The target is the Toprim domain of recombination protein RecR from Geobacter metallireducens.

Target sequence: TSLCVVEEPQDLLAVERTRAFRGRYHVLQGALSPLNGVTPDRLRIAELMRRLEEGTVREVVIATNFSVEGETTALYLARQIKPLGIRVTRLAHGIP

Starting antibody Fv, numbered sequentially along each chain: VH: QVQLVQSGAEVKKPGASVKVSCKGSGYTLNFGNWHWVRQAPGQRLEWIGEIDSVLNLKRYNQKFKGRVTLTVDISASTAYMELSSLRSEDTAVYYCARDDEFLAEGYIWGQGTLVTVSS VL: DVVMTQSPLSLPVTPGEPASISCRSSQSLDDDFFGDNLNWYLQKPGQSPQLLIYGGSYRASGVPDRFSGSGSGTDFTLKISRVEAEDVGVYYCMQADEYPLTFGQGTKVEIK

Computed backbone of the complex, before any changes:
Amino acid sequence: TSLCVVEEPQDLLAVERTRAFRGRYHVLQGALSPLNGVTPDRLRIAELMRRLEEGTVREVVIATNFSVEGETTALYLARQIKPLGIRVTRLAHGIP
Amino acid sequence: QVQLVQSGAEVKKPGASVKVSCKGSGYTLNFGNWHWVRQAPGQRLEWIGEIDSVLNLKRYNQKFKGRVTLTVDISASTAYMELSSLRSEDTAVYYCARDDEFLAEGYIWGQGTLVTVSS
Amino acid sequence: DVVMTQSPLSLPVTPGEPASISCRSSQSLDDDFFGDNLNWYLQKPGQSPQLLIYGGSYRASGVPDRFSGSGSGTDFTLKISRVEAEDVGVYYCMQADEYPLTFGQGTKVEIK
Repeated sequence: TSLCVVEEPQDLLAVERTRAFRGRYHVLQGALSPLNGVTPDRLRIAELMRRLEEGTVREVVIATNFSVEGETTALYLARQIKPLGIRVTRLAHGIP
Repeated sequence: QVQLVQSGAEVKKPGASVKVSCKGSGYTLNFGNWHWVRQAPGQRLEWIGEIDSVLNLKRYNQKFKGRVTLTVDISASTAYMELSSLRSEDTAVYYCARDDEFLAEGYIWGQGTLVTVSS
Repeated sequence: DVVMTQSPLSLPVTPGEPASISCRSSQSLDDDFFGDNLNWYLQKPGQSPQLLIYGGSYRASGVPDRFSGSGSGTDFTLKISRVEAEDVGVYYCMQADEYPLTFGQGTKVEIK
């Protein structure tokens, strides 16, 4: 199955409205921001990793915003997820 | 200015263990991987493993599985590599390295720690 | 393990002249998300390695623009447009596509 990762709950709704993705969602509750002290432990990343280790997810679609913070988050997640043998892709931002 | 400063050279006998520390200062302190790489005399660089302290996610080169332990003390900005059951073939300079904020592997490296294993 | 093969292993150069180093991998390093997972490092005499190029072609911060990386898949090239005396040392490619991360043999660049 596929899992779409978003920053905030409203992003989930925006992705659903586009119908660009079919599957389950994981909400991080923010984005990485080293300058503002938002590190991976401040986000729901550990929970994401545990979901992925269950072995049912074959693809992760990272739909964080196309901001500096969103891109940093996408790079970090992809690096941590790829070794699990899970395909990682970036969703072209279809949200306004 | 980001710096990685490693502990000093060690001389060990076969069968012993060594623990090398790598202390970081500057901007890179709270995420990204810490890598450990070694270079035996006249040989190519050899990756030992990596650790992400925040997720406690560790990856080891299978060659060293069972003999290497990677840890990080986040509050001290220090990573450690412990290698056990040392053999003469483990004589090498051991480096730590960090990713940058764009996760380029080995953006910055420590100065290296010579570990000599002799009978 | 992914085998990384560099050529030449020794490269004497004249200051001001171009230099080119080849790196070939035993399997494609292309990734859907990251692109090509290939880095280049320079280890100057008596020093730790330093990153020159990541992702096949992106220059690391502070690296002069005379260094450039190109190639894709299994065949990569590092070029120095005009070699300077400070460029001597051993150059390594490394793949970061598959564990364990693996390095090439190194190419020793010397002023002749």

Nothing here is measured in a lab: every structure and outcome is a computer prediction.

The first candidate is heavy-chain N30S + light-chain F33V. Asn30 touches target Thr39, while Phe33 nestles between a target helix (Ala74, Leu75, Ala78) and strands (Ile62, Val88, Thr89, Arg90). The predicted effect on binding is negative, so the starting design remains the parent. Ser30 only grazes the target, and Val33 loses target Ile62, Leu75 and Val88, probably because it is too small for this pocket.

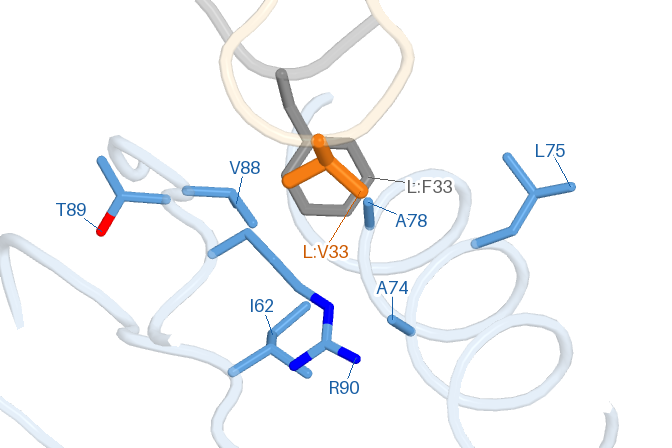
Light-chain F33V beside target Ile62, Leu75 and Val88, with the old side chain gray, the new one orange and target residues blue. Each close-up shows one of several predicted models, with close polar atoms joined by dashes; only those that persist from model to model count as bonds in the text.

In heavy-chain F31L + N33V, the original Phe31 rests against target Leu32, Pro34, Pro40 and Tyr76, and Asn33 brushes target Arg79 and Gln80. Compared with the parent, the pair produces far looser predicted binding. The complex cannot be modelled reliably, so contacts offer no explanation.

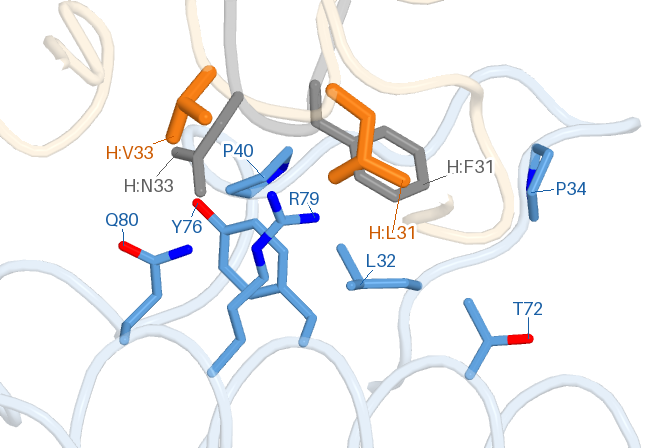
Heavy-chain F31L + N33V with target Pro34, Pro40, Tyr76 and Gln80.

Heavy-chain R59I + light-chain F33I + D97W changes an arginine touching target Pro83, the pocket phenylalanine and a light-chain aspartate salt-bridged to target Lys82. Modelled binding worsens. Ile59 keeps its contact, but Ile33 reaches only target Thr89 and Arg90, and Trp97 finds no lasting partner. Lost packing and lost charge pairing may both contribute.

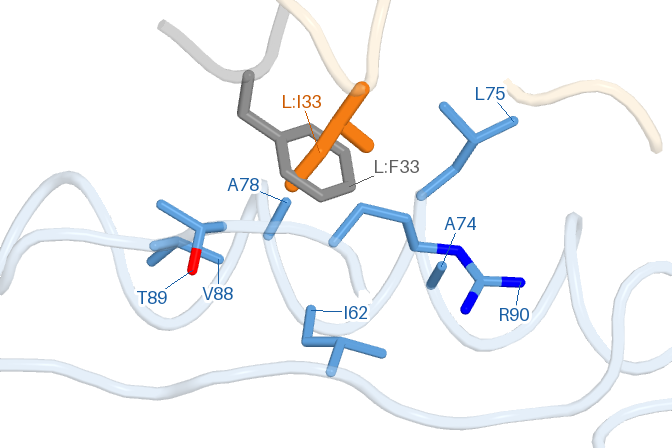
Light-chain F33I with target Ile62, Leu75, Thr89 and Arg90.

Heavy-chain A104E + light-chain D32E replaces a CDR-H3 alanine with no regular target contact and a CDR-L1 aspartate paired with target Arg87. Against the parent, this candidate shows a gain in predicted affinity, and both mutations carry forward. Glu32 keeps the salt bridge and adds target Thr89, plausibly through its extra length. Glu104 has no stable contact, though it could help indirectly.

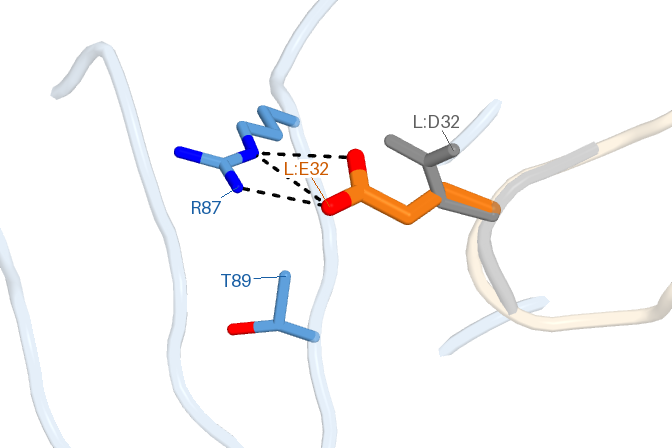
Light-chain D32E with target Arg87 and Thr89.

Next comes heavy-chain N33F + V54A + E101L. Asn33 skims target Gln80, Val54 touches target Pro40 and Asp41, and Glu101 has no consistent partner. The binder shows higher computed affinity and becomes the parent.

Heavy-chain Phe33 now lies against target Tyr76, Arg79 and Gln80, Leu101 meets the same tyrosine, and Ala54 retains target Pro40. Heavy-chain Arg59 gains a hydrogen bond to target Gln80, while heavy-chain Leu103 lets go of the target. Covering this helix with nonpolar side chains probably outweighs that loss, though no mutation can be credited alone.

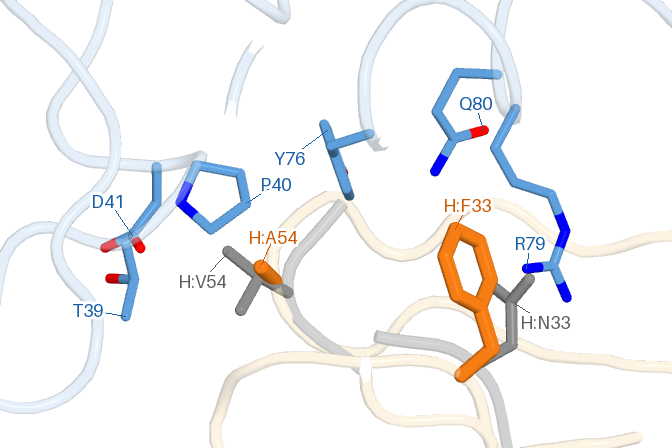
Heavy-chain N33F + V54A with target Pro40, Asp41, Tyr76, Arg79 and Gln80.

Heavy-chain L57I + light-chain E32F alters a leucine that grazes target Gln80 and the glutamate paired with target Arg87. The expected effect on binding is positive, making this the new parent. Ile57 settles against target Gln80, Phe32 trades the salt bridge for contact with target Arg90, and heavy-chain Phe102 picks up target Leu75. Aromatic rings sit well against arginine, which may explain part of the gain.

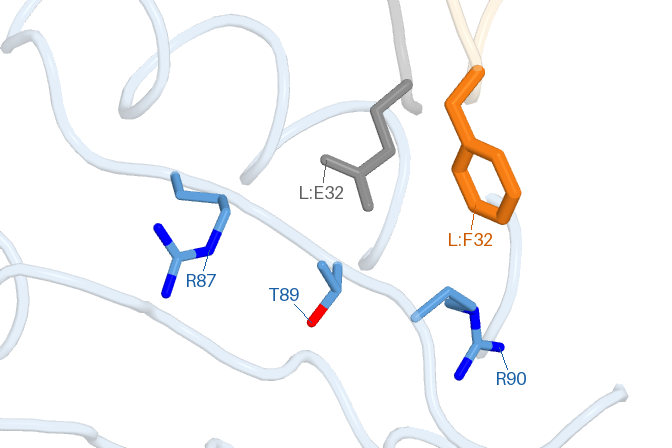
Light-chain E32F with target Arg87, Thr89 and Arg90.

Heavy-chain D100F + light-chain F33I + F34L replaces an aspartate with no regular target contact, the pocket phenylalanine and its light-chain neighbor, which touches target Leu75 and Arg79. The combination produces looser predicted binding and is dropped. Phe100 finds no partner, and Leu34 keeps its position's contacts, but Ile33 misses target Ile62. Heavy-chain contacts with target Tyr76 and Gln80 also thin out, suggesting a wider disturbance.

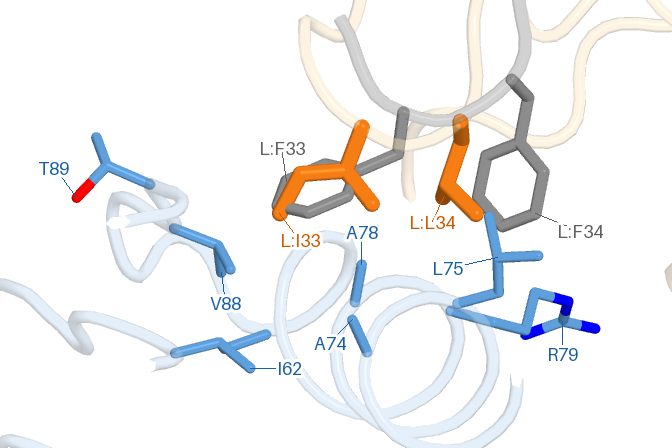
Light-chain F33I + F34L with target Ile62, Leu75, Ala78 and Arg79.

In heavy-chain L103E + light-chain F34L, Leu103 starts without a stable contact and Phe34 lies against target Leu75 and Arg79. Modelled binding worsens sharply. Leu34 only brushes target Leu75, which heavy-chain Leu101 and Phe102 also lose. The nonpolar cluster there seems to loosen, perhaps helped along by the new charge in CDR-H3.

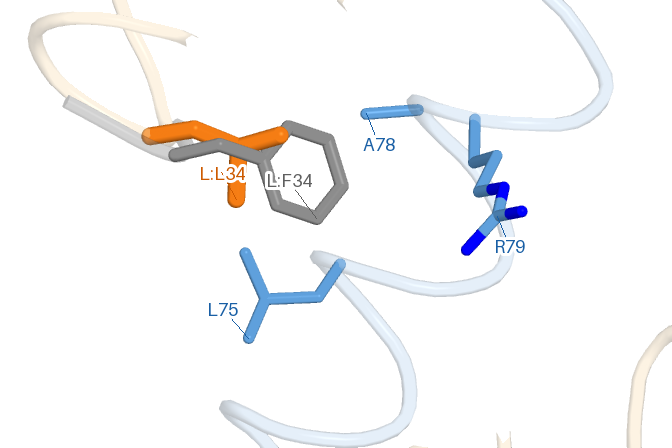
Light-chain F34L with target Leu75, Ala78 and Arg79.

Heavy-chain D99S + light-chain F34L changes two partners of target Arg79: the salt-bridging Asp99 and the Phe34 ring. The predicted consequence for complex formation is a loss. Neither replacement holds that arginine, and Leu34 hardly reaches target Leu75, so both charge pairing and packing probably suffer.

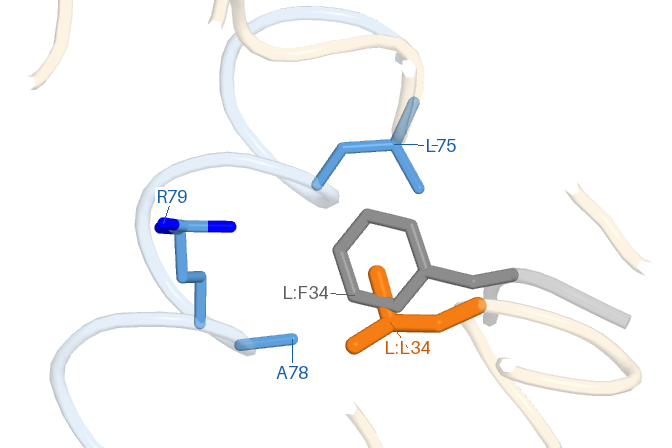
Light-chain F34L beside target Leu75, Ala78 and Arg79.

Heavy-chain F31L + L103E swaps the ring touching target Pro34, Pro40 and Tyr76, along with the disengaged CDR-H3 leucine. Relative to the parent, the binder shows a large loss of computed affinity. Leu31 touches only target Thr39, and Glu103 gains no partner. Losing the ring's fit against the prolines and tyrosine is a likely contributor.

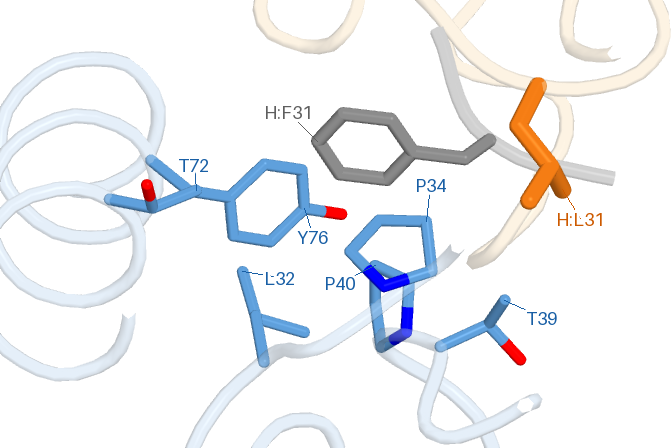
Heavy-chain F31L with target Pro34, Thr39, Pro40 and Tyr76.

Heavy-chain N30T + F31M + D52E changes that same ring, the asparagine on target Thr39 and an aspartate hydrogen-bonded to target Tyr76 and Gln80. The predicted effect on binding is negative. Met31 preserves the ring's contacts, but Thr30 only skims its partner and Glu52 loses the bond to target Gln80. The longer acid may fit poorly, and flexible methionine may be an imperfect substitute for a ring.

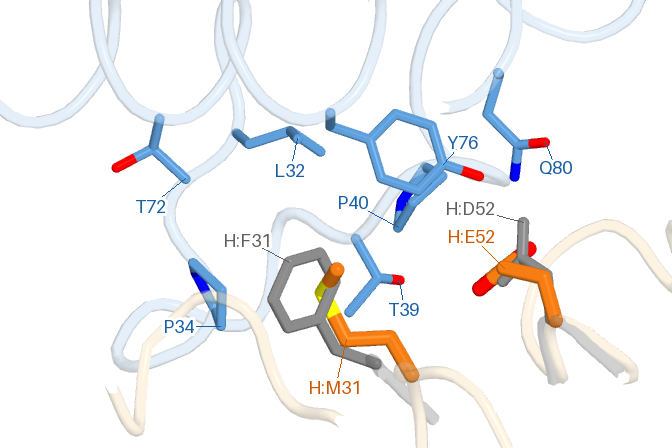
Heavy-chain F31M + D52E with target Pro34, Pro40, Tyr76 and Gln80.

Heavy-chain N30I + L103E + light-chain F33I replaces the asparagine on target Thr39, the disengaged leucine and the pocket phenylalanine. This produces far looser modelled binding than the parent. Ile30 keeps its contact and Glu103 has none, while Ile33 retains only target Ala78 and Val88. An underfilled pocket is probably part of the cost.

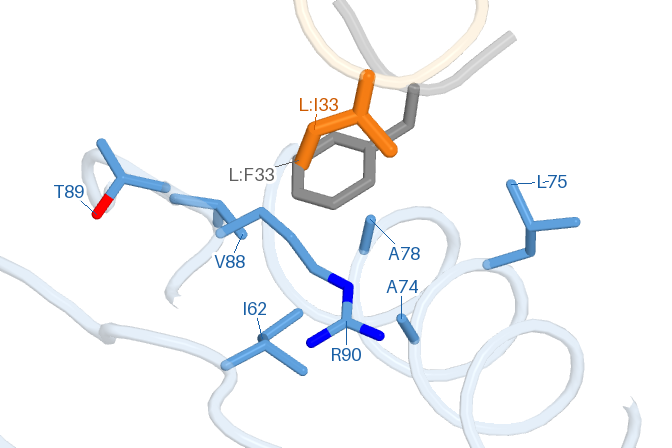
Light-chain F33I with target Ile62, Leu75, Ala78 and Val88.

Heavy-chain F102S + light-chain F33I exchanges a ring on target Thr72 and Leu75 as well as the ring in the pocket. Predicted binding worsens. Ser102 makes no lasting contact, Ile33 touches only target Val88, Thr89 and Arg90, and light-chain Phe34 loses target Arg79. Reduced coverage of the helix is a plausible cause.

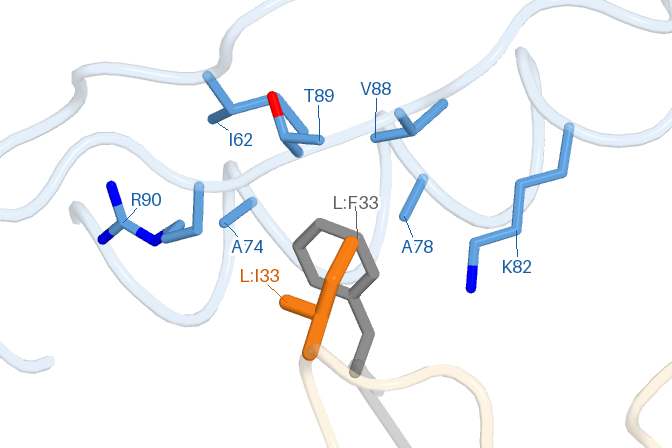
Light-chain F33I with target Ile62, Val88, Thr89 and Arg90.

Heavy-chain L103E + light-chain F33I + F34L changes the disengaged leucine, the pocket ring and the ring on target Leu75 and Arg79. For complex formation, the computed result is a loss. Glu103 stays unpaired, Ile33 loses target Ile62 and Leu75, and Leu34 loses target Arg79. The drop is milder than for L103E + F34L alone. A regained salt bridge from light-chain Asp97 to target Lys82 might compensate, but the contacts do not settle it.

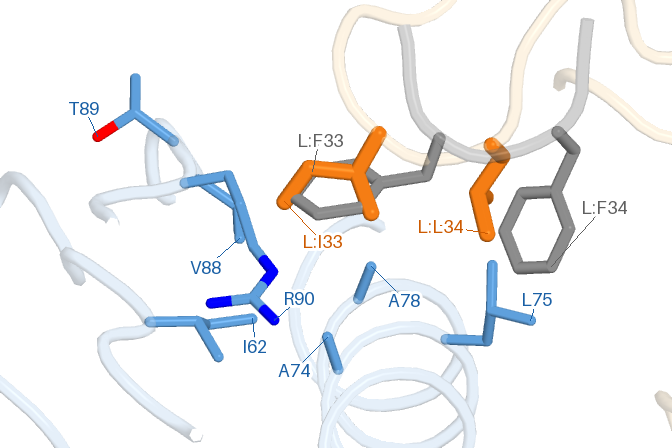
Light-chain F33I + F34L with target Ile62, Leu75, Ala78 and Val88.

In heavy-chain N30I + F31L, Asn30 starts on target Thr39 and Phe31 on target Pro34, Pro40 and Tyr76. Compared with the parent, the binder shows a large loss of predicted affinity. Both replacements keep those partners, so local contacts do not explain it. However, heavy-chain Phe33 loses target Tyr76, and heavy-chain Ile57 and Arg59 lose interactions with target Gln80, hinting at a shifted fit.

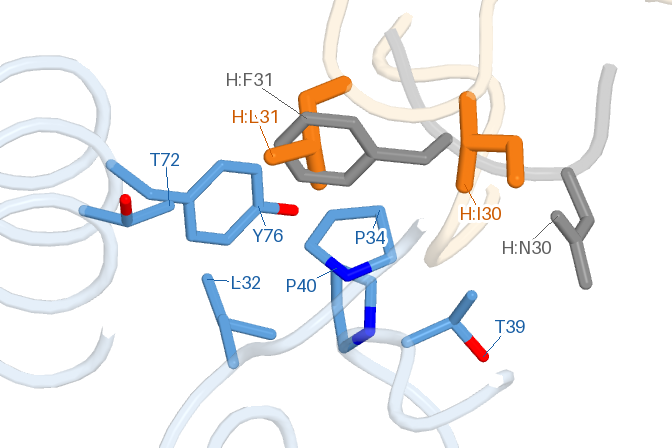
Heavy-chain N30I + F31L with target Pro34, Thr39, Pro40 and Tyr76.

The best design overall carries heavy-chain N33F + V54A + L57I + E101L + A104E and light-chain D32F, reached by way of glutamate. It is predicted to bind far better than the start, with a confidently modelled interface.

Final sequence: VH: QVQLVQSGAEVKKPGASVKVSCKGSGYTLNFGFWHWVRQAPGQRLEWIGEIDSALNIKRYNQKFKGRVTLTVDISASTAYMELSSLRSEDTAVYYCARDDLFLEEGYIWGQGTLVTVSS VL: DVVMTQSPLSLPVTPGEPASISCRSSQSLDDFFFGDNLNWYLQKPGQSPQLLIYGGSYRASGVPDRFSGSGSGTDFTLKISRVEAEDVGVYYCMQADEYPLTFGQGTKVEIK

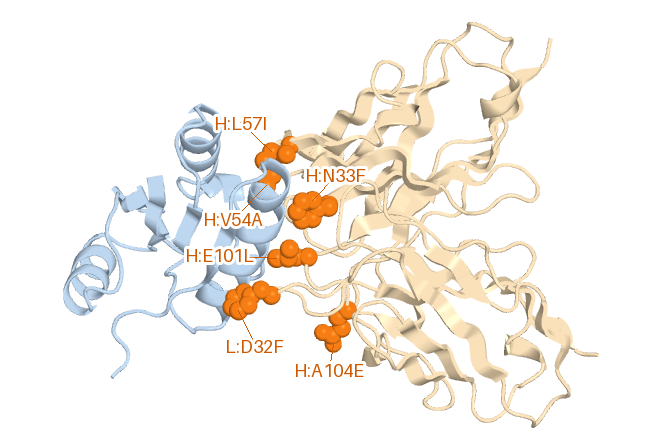
The whole final complex, with the target pale blue, the binder pale orange and side chains that differ from the start as orange spheres.

The predictions favor aromatic and other nonpolar side chains along the target helix from Thr72 to Gln80, supplied by heavy-chain Phe33, Ile57, Leu101 and Phe102 and light-chain Phe34. They also favor rings on either side: heavy-chain Phe31 against target Pro34, Pro40 and Tyr76, light-chain Phe33 in the pocket between helix and strands, and light-chain Phe32 against target Arg90.

Polar partners complete the preferred interface. Heavy-chain Glu50 and Asp99 pair with target Arg79, and light-chain Asp31 with target Lys82. Heavy-chain Asp52 hydrogen-bonds to target Tyr76 and Gln80, and heavy-chain Arg59 also bonds to that glutamine.

The predictions disfavor replacing the rings at heavy-chain 31 and 102 or light-chain 33 and 34 with the nonaromatic residues tried. They also disfavor candidates that remove the acid at heavy-chain 99, lengthen it at heavy-chain 52 or add one at heavy-chain 103. These mutations all come in combinations, so the firmest lesson is the recurring one: keep phenylalanine at heavy-chain 31 and light-chain 33 and 34.